# Reviewing a nanobody against a plant receptor-like kinase

The target is part of a leucine-rich repeat receptor-like serine/threonine-protein kinase from Pentapetalae, a group of flowering plants. The site is mostly helical, with acidic and hydrophobic side chains bordered by loops.

Target sequence: MAEYGMGKHASPQGDVYSFGVLLLEMVTGKRPTDVLFREGSSLHEWVKSRYPKKLGPIVEEAMVRYAPRDLVPYDRKIWTDVIIELIELGLICTQHNPSTRPTMLDVAHEISLLKQYLCTPSTLLIEQSSTN

Starting nanobody: EVQLVESGGGLVQPGGSLRLSCAASGRRFWRMDIGWFRQAPGKGRELVASIDSIGFEMYYPDSVEGRFTISRDNAKRMVYLQMNSLRAEDTAVYYCAALNVLLRLRPEVYWGQGTQVTVSS

Co-folded model of the target and the binder:
Amino acid sequence: MAEYGMGKHASPQGDVYSFGVLLLEMVTGKRPTDVLFREGSSLHEWVKSRYPKKLGPIVEEAMVRYAPRDLVPYDRKIWTDVIIELIELGLICTQHNPSTRPTMLDVAHEISLLKQYLCTPSTLLIEQSSTN
Amino acid sequence: EVQLVESGGGLVQPGGSLRLSCAASGRRFWRMDIGWFRQAPGKGRELVASIDSIGFEMYYPDSVEGRFTISRDNAKRMVYLQMNSLRAEDTAVYYCAALNVLLRLRPEVYWGQGTQVTVSS
Repeated sequence: MAEYGMGKHASPQGDVYSFGVLLLEMVTGKRPTDVLFREGSSLHEWVKSRYPKKLGPIVEEAMVRYAPRDLVPYDRKIWTDVIIELIELGLICTQHNPSTRPTMLDVAHEISLLKQYLCTPSTLLIEQSSTN
Repeated sequence: EVQLVESGGGLVQPGGSLRLSCAASGRRFWRMDIGWFRQAPGKGRELVASIDSIGFEMYYPDSVEGRFTISRDNAKRMVYLQMNSLRAEDTAVYYCAALNVLLRLRPEVYWGQGTQVTVSS
């Protein structure tokens, strides 16, 4: 019997969910047990209710906590893009139906892409936003 | 980078049911919005179902509302279209499509090769 998969370690779906909660905590600065959520709402639902059009305050607070100061507009956009991608990843990882969640391997690859994006922001794709 | 292969098409009588499958390859399938399109001879491609990558919203045009159901299984990299109460006007080639929409990337649409659905006596 493969004891690795029998619950001595968190299940792959449980690992993904827990990671998603951590992401949402980090980006929003709120804990799942925050008094705001005691009346039946959750951090997931609180973020989801603001997605995608009302993320501004969440993103700005995360920028204050994590981003370098005095970023030029190009670098500031890269940081806000990454924060938005982390919010989306957190929402996907905490979806109620486990079958809609990515695997932890998928999550690791996505984090690696976002890290690369943040560290080498001179990708050619940025030129495509010069005209809306 | 993403490859999509449809299956499950065939001949079915009016009022019948058919389930289409779309097998996907590629690391970021789970992050893409997915749609089913159809194209009857001499017509353009028409969206018949879509499902968001976050799994929150599904869309159906009036022509298929209540008869078609899209679903996805990201772990298996599969998308399904359940088609019930089929009509002659549903006859078309059906395509699975994936839309890659990253905030920093330009939109890219990946298409499968299509599967034929024929509704006739």

Every structure and outcome here is computed, and none rests on a binding measurement. Numbering is sequential along each chain, without an antibody scheme. Replacements are always in the nanobody, and each mutant is built on and compared with the reference, the best design so far.

## 1. Ile54→Trp

Ile54 in CDR2 lies against target Tyr51, Glu88 and Ile92, and its backbone hydrogen-bonds to Gln95. Predicted affinity decreases sharply. The mutant has no reliable placement, perhaps because the indole is too large for this space.

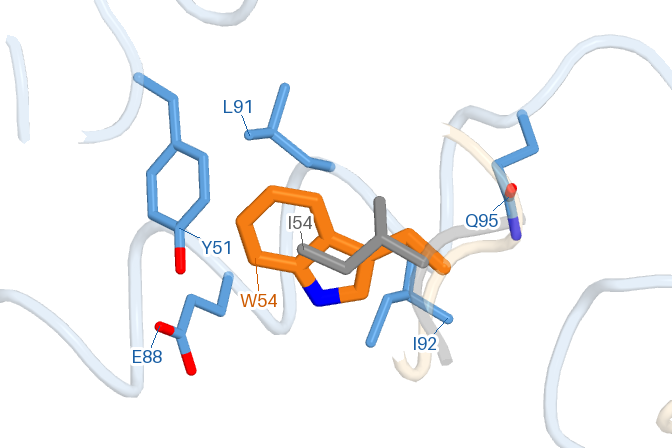
Ile54→Trp near target Tyr51, Glu88 and Ile92, with the old side chain gray, the new one orange and target residues blue. Throughout, dashed lines are the polar contacts of just the one model drawn; the text counts only contacts that most of the models share.

## 2. Arg28→Ile

Arg28 in CDR1 forms a salt bridge with target Glu110. The replacement is computed to be highly unfavorable, and no dependable complex emerges. Isoleucine cannot pair with a carboxylate, which suggests that the bridge matters.

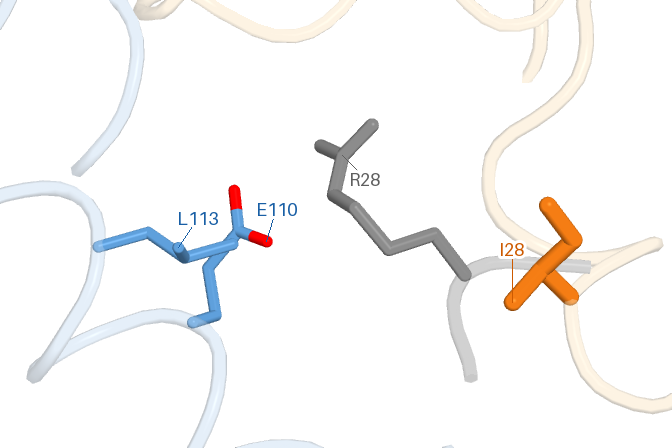
Arg28→Ile beside target Glu110 and Leu113.

## 3. Arg28→Tyr and Leu103→Arg

Arg28 pairs with target Glu110, while Leu103 in CDR3 touches target Asp81 and hydrogen-bonds to Glu85 through its backbone. This mutant scores below the reference.

Tyr28 hydrogen-bonds to target His109 and rests on Leu113, but Arg103 only grazes Glu85. The nanobody's Asn74 also loses its hydrogen bonds to the target's Ser99–Thr100 loop. The new contacts apparently fail to cover the losses.

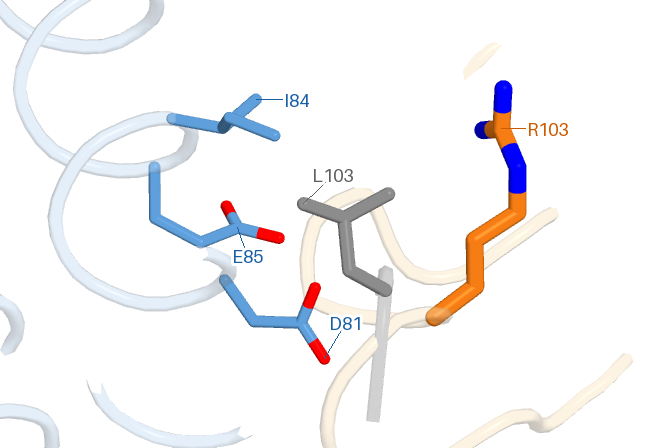
Leu103→Arg near target Asp81, Ile84 and Glu85.

## 4. Trp30→Phe

Trp30 in CDR1 sits among target Leu89, Ile92, Pro102, Asp106 and Glu110. Predicted affinity increases, and this mutant becomes the reference.

Phe30 keeps the same neighbors. Nearby, nanobody Arg28 reaches target Leu113 and Arg31 gains a salt bridge with Glu110, although CDR2 loses contacts with Gln95. The smaller ring may let CDR1 settle more closely.

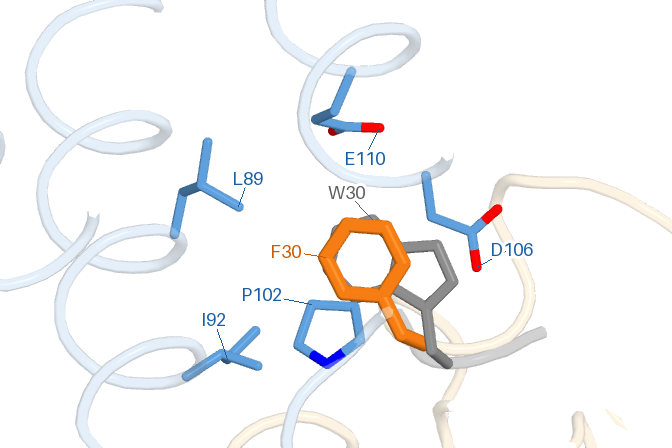
Trp30→Phe among target Leu89, Ile92, Pro102, Asp106 and Glu110.

## 5. Arg31→Tyr and Phe56→Thr

Arg31 in CDR1 pairs with target Glu85, Glu88 and Glu110, and Phe56 in CDR2 leans on target Lys48 and Leu91. Computed binding goes down steeply, leaving no trustworthy pose. Removing a positive charge from this acidic cluster is a plausible cause, though the lost ring at 56 may contribute.

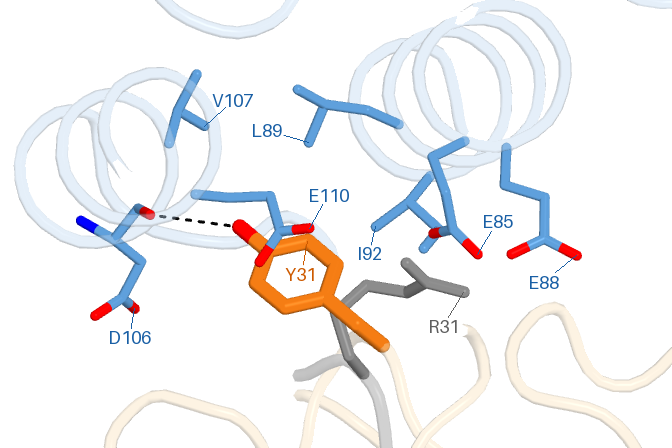
Arg31→Tyr near target Glu85, Glu88 and Glu110.

## 6. Arg27→Ile and Arg28→Thr

In CDR1, Arg27 pairs with target Asp106 and touches His109, while Arg28 pairs with target Glu110 and touches Leu113. The change is predicted to be very harmful. The binding mode becomes uncertain, probably because two charged anchors on one helix disappear together.

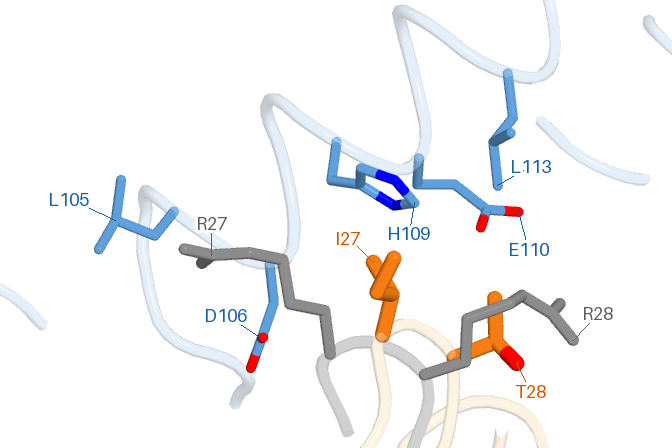
Arg27→Ile and Arg28→Thr along target Asp106, His109, Glu110 and Leu113.

## 7. Phe30→Glu and Gly55→Tyr

Phe30 fills the patch around target Leu89, Ile92 and Pro102, while Gly55 in CDR2 just brushes target Gln95. The mutant scores far below the reference and cannot be placed reliably. Glutamate would likely suffer among hydrophobic groups and beside target Asp106 and Glu110, but Tyr55 may also interfere.

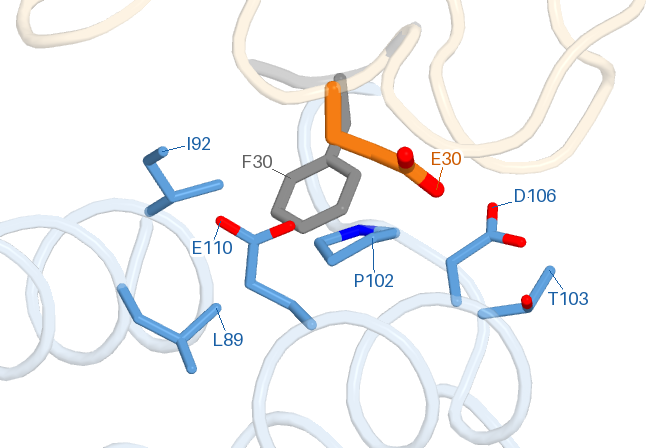
Phe30→Glu, laid onto the earlier design's pose, near target Leu89, Ile92, Pro102, Asp106 and Glu110.

## 8. Ser53→Ala, Ile54→Val and Leu103→Phe

Ser53 in CDR2 grazes target Ile92, and Ile54 contacts target Tyr51, Glu88, Leu91 and Ile92. Leu103 now lies on target Glu85 and Tyr117. The combination is computed to be favorable, and all three replacements carry forward.

Ala53 and Val54 keep their predecessors' partners, while Phe103 additionally reaches target Leu114 and Leu124. Broader hydrophobic coverage could explain the gain, but no replacement is tested alone.

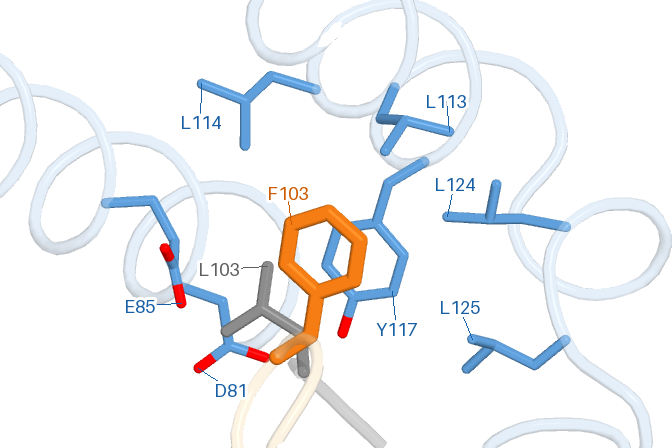
Leu103→Phe near target Glu85, Leu114, Tyr117 and Leu124.

## 9. Arg28→Ser, Phe56→Leu and Asn100→Leu

Arg28 engages target Glu110 and Leu113, Phe56 now rests on target Gln95 and Thr100, and Asn100 in CDR3 has no consistent partner. Predicted affinity decreases.

Leu56 keeps the same neighbors and Leu100 finds none, while Ser28 hardly reaches the target. The missing salt bridge is the likeliest cause.

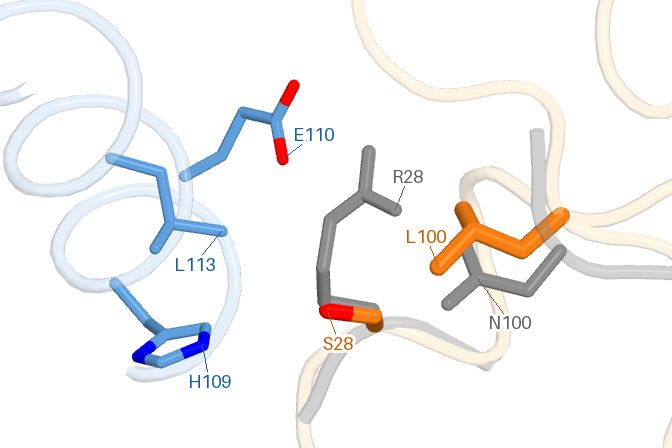
Arg28→Ser and Asn100→Leu, with target His109, Glu110 and Leu113.

## 10. Val54→Tyr

Val54 nestles among target Tyr51, Glu88, Leu91 and Ile92. Computed binding goes down sharply, and no convincing pose remains. As with tryptophan, an aromatic ring seems too bulky here.

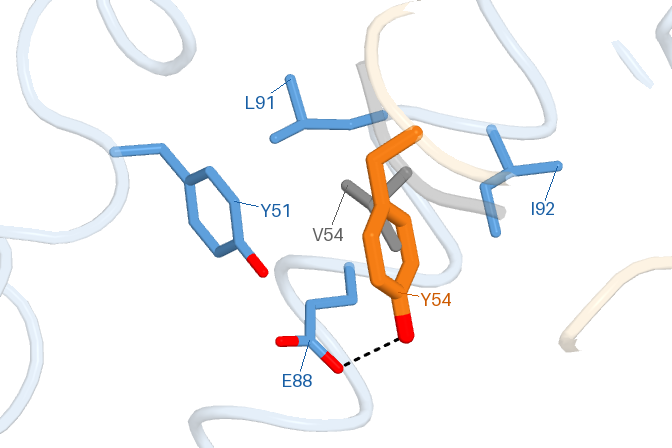
Val54→Tyr among target Tyr51, Glu88, Leu91 and Ile92.

## 11. Gly55→Thr and Arg106→Gly

Gly55 lightly touches target Lys48, and Arg106 in CDR3 makes no lasting contact. The pair is predicted to be helpful and enters the reference.

Thr55 meets target Tyr51, Gly106 stays clear of the target, and the pose shifts. Nanobody Asp73, Leu102 and Arg104 gain contacts with target Ser99, Glu85 and Tyr117, respectively. Nanobody Arg31 and Phe103 let go of target Glu85, and Val54 leaves Ile92. The benefit may come from the new contact at 55, a more flexible CDR3, or both.

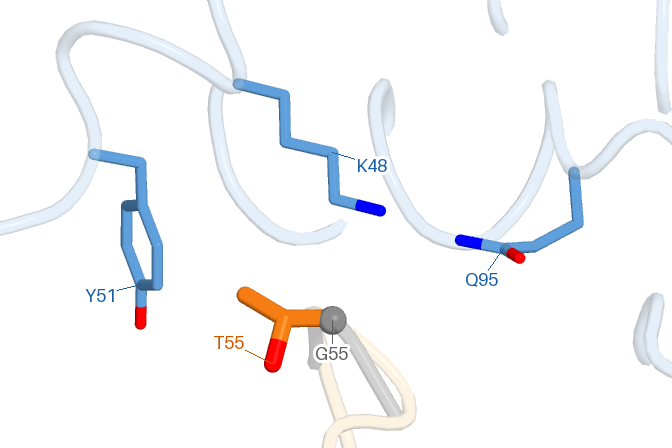
Gly55→Thr near target Lys48, Tyr51 and Gln95.

## 12. Val54→Leu and Leu102→Gly

Val54 touches target Tyr51, Glu88 and Leu91, and Leu102 in CDR3 lies on target Glu85. This mutant is computed to be strongly unfavorable.

Leu54 trades target Leu91 for Ile92 and gains a backbone hydrogen bond to Gln95, while Gly102 scarcely touches Glu85. Nanobody Thr55 and Asp73 lose their contacts. Leucine may displace CDR2, or glycine may loosen CDR3.

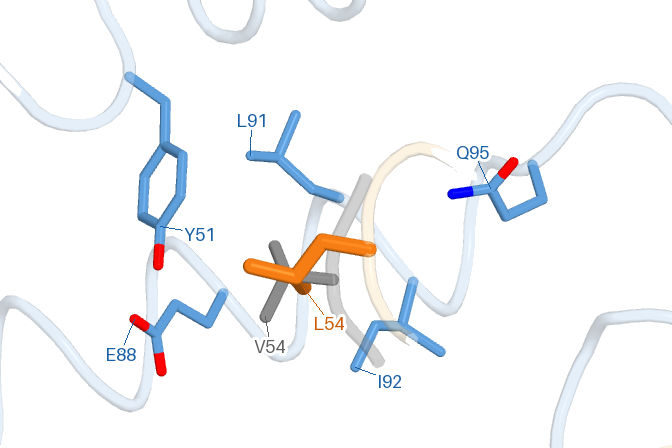
Val54→Leu near target Tyr51, Glu88, Leu91, Ile92 and Gln95.

## 13. Thr55→Arg, Phe56→Met and Leu105→Phe

Thr55 contacts target Tyr51, Phe56 covers target Gln95 and Thr100, and Leu105 in CDR3 touches target Leu113. The mutant scores below the reference.

Arg55 adds contact with target Lys48 and a hydrogen bond to Tyr51's backbone, and Met56 keeps the old partners. However, Phe105 has no stable contact, and nanobody Leu102 and Arg104 both release target Glu85. Losses in CDR3 may outweigh the gains in CDR2.

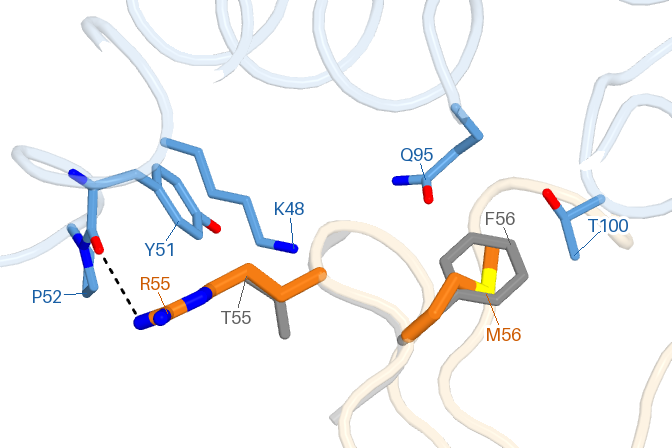
Thr55→Arg and Phe56→Met near target Lys48, Tyr51, Gln95 and Thr100.

## 14. Arg28→Asn and Arg31→Lys

Both arginines pair with target Glu110, and Arg31 also engages target Glu88 and Ile92. Predicted affinity decreases greatly.

Asn28 only skims target Glu110, and Lys31 keeps that bridge but loses Glu88 and Ile92. Backbone hydrogen bonds from nanobody Asn74 and Ala75 to target Ser99 and Arg101 also vanish. Lysine may lack arginine's ability to span these glutamates, although losing Arg28 could suffice.

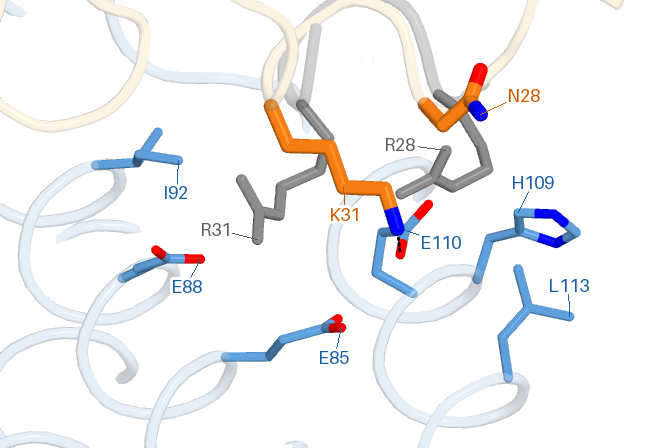
Arg28→Asn and Arg31→Lys near target Glu88, Ile92 and Glu110.

## 15. Arg27→Tyr and Arg104→Val

Arg27 pairs with target Asp106 beside His109, and Arg104 in CDR3 pairs with target Glu85 while touching Tyr117. The replacements are predicted to be harmful.

Tyr27 stays on target His109 and Val104 on Tyr117, but both salt bridges are gone. Nanobody Arg31 regains target Glu85, apparently without making up the difference.

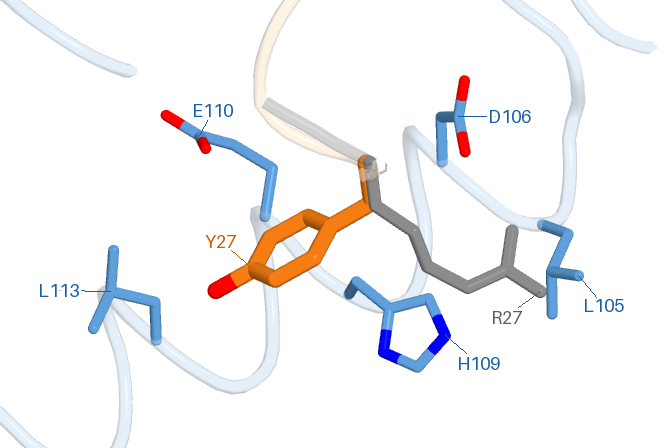
Arg27→Tyr near target Asp106 and His109.

## 16. Arg104→Lys and Leu105→Phe

Arg104 engages target Glu85 and Tyr117, and Leu105 rests on target Leu113. Computed binding goes down.

Lys104 barely reaches target Gln128, and Phe105 lies against that same residue. Keeping the charge does not preserve the salt bridge, but phenylalanine at 105 could be responsible, since the bridge also breaks in mutant 13.

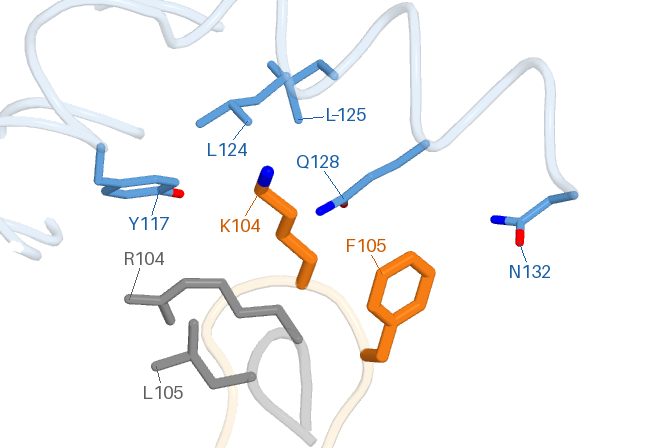
Arg104→Lys and Leu105→Phe near target Tyr117 and Gln128, with the old binder laid onto the new pose.

## 17. Val54→Gly, Phe56→Leu and Arg104→Tyr

Val54 contacts target Tyr51, Glu88 and Leu91, Phe56 lies on target Gln95 and Thr100, and Arg104 engages target Glu85 and Tyr117. The mutant scores far below the reference and has no credible pose. An emptied space at 54 and a lost charge at 104 are both plausible causes.

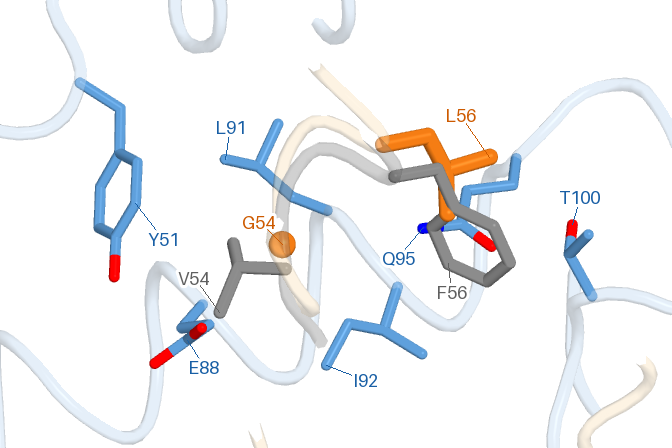
Val54→Gly and Phe56→Leu near target Tyr51, Glu88, Leu91, Gln95 and Thr100.

## What the predictions favor

The best design is mutant 11, which carries Trp30→Phe, Ser53→Ala, Ile54→Val, Gly55→Thr, Leu103→Phe and Arg106→Gly. Its predicted affinity is far above that of the start, and its interface is modelled with confidence.

Final nanobody: EVQLVESGGGLVQPGGSLRLSCAASGRRFFRMDIGWFRQAPGKGRELVASIDAVTFEMYYPDSVEGRFTISRDNAKRMVYLQMNSLRAEDTAVYYCAALNVLFRLGPEVYWGQGTQVTVSS

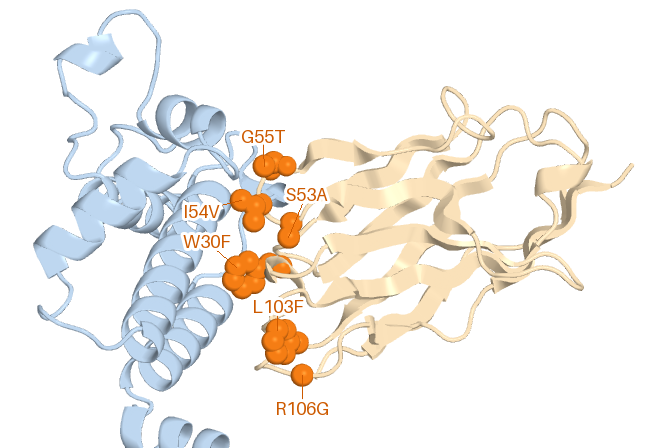
The final complex, with the target pale blue, the binder pale orange and side chains that differ from the start as orange spheres.

The predictions favor arginines facing the target's acidic residues: Arg27 at Asp106, Arg28 at Glu110, Arg31 at Glu88 and Glu110, and Arg104 at Glu85. Every mutant replacing one of them scores lower, though only Arg28 is tested alone.

Hydrophobic side chains appear to need the right size. Phenylalanine at nanobody position 30 suits target Leu89, Ile92 and Pro102 better than tryptophan, and valine or isoleucine at 54 fits beside target Tyr51 and Leu91. Nanobody Thr55, Phe56, Leu102 and Leu105 add surrounding contacts. In the framework, residues 73–75 hold the target's Ser99–Arg101 loop and Arg77 pairs with target Asp106, though none is varied.

The clearest things to avoid are an aromatic ring at nanobody position 54 and the loss of Arg28. On evidence from combined replacements only, the predictions also discourage an acid at 30, phenylalanine at 105 and lysine in place of the paired arginines.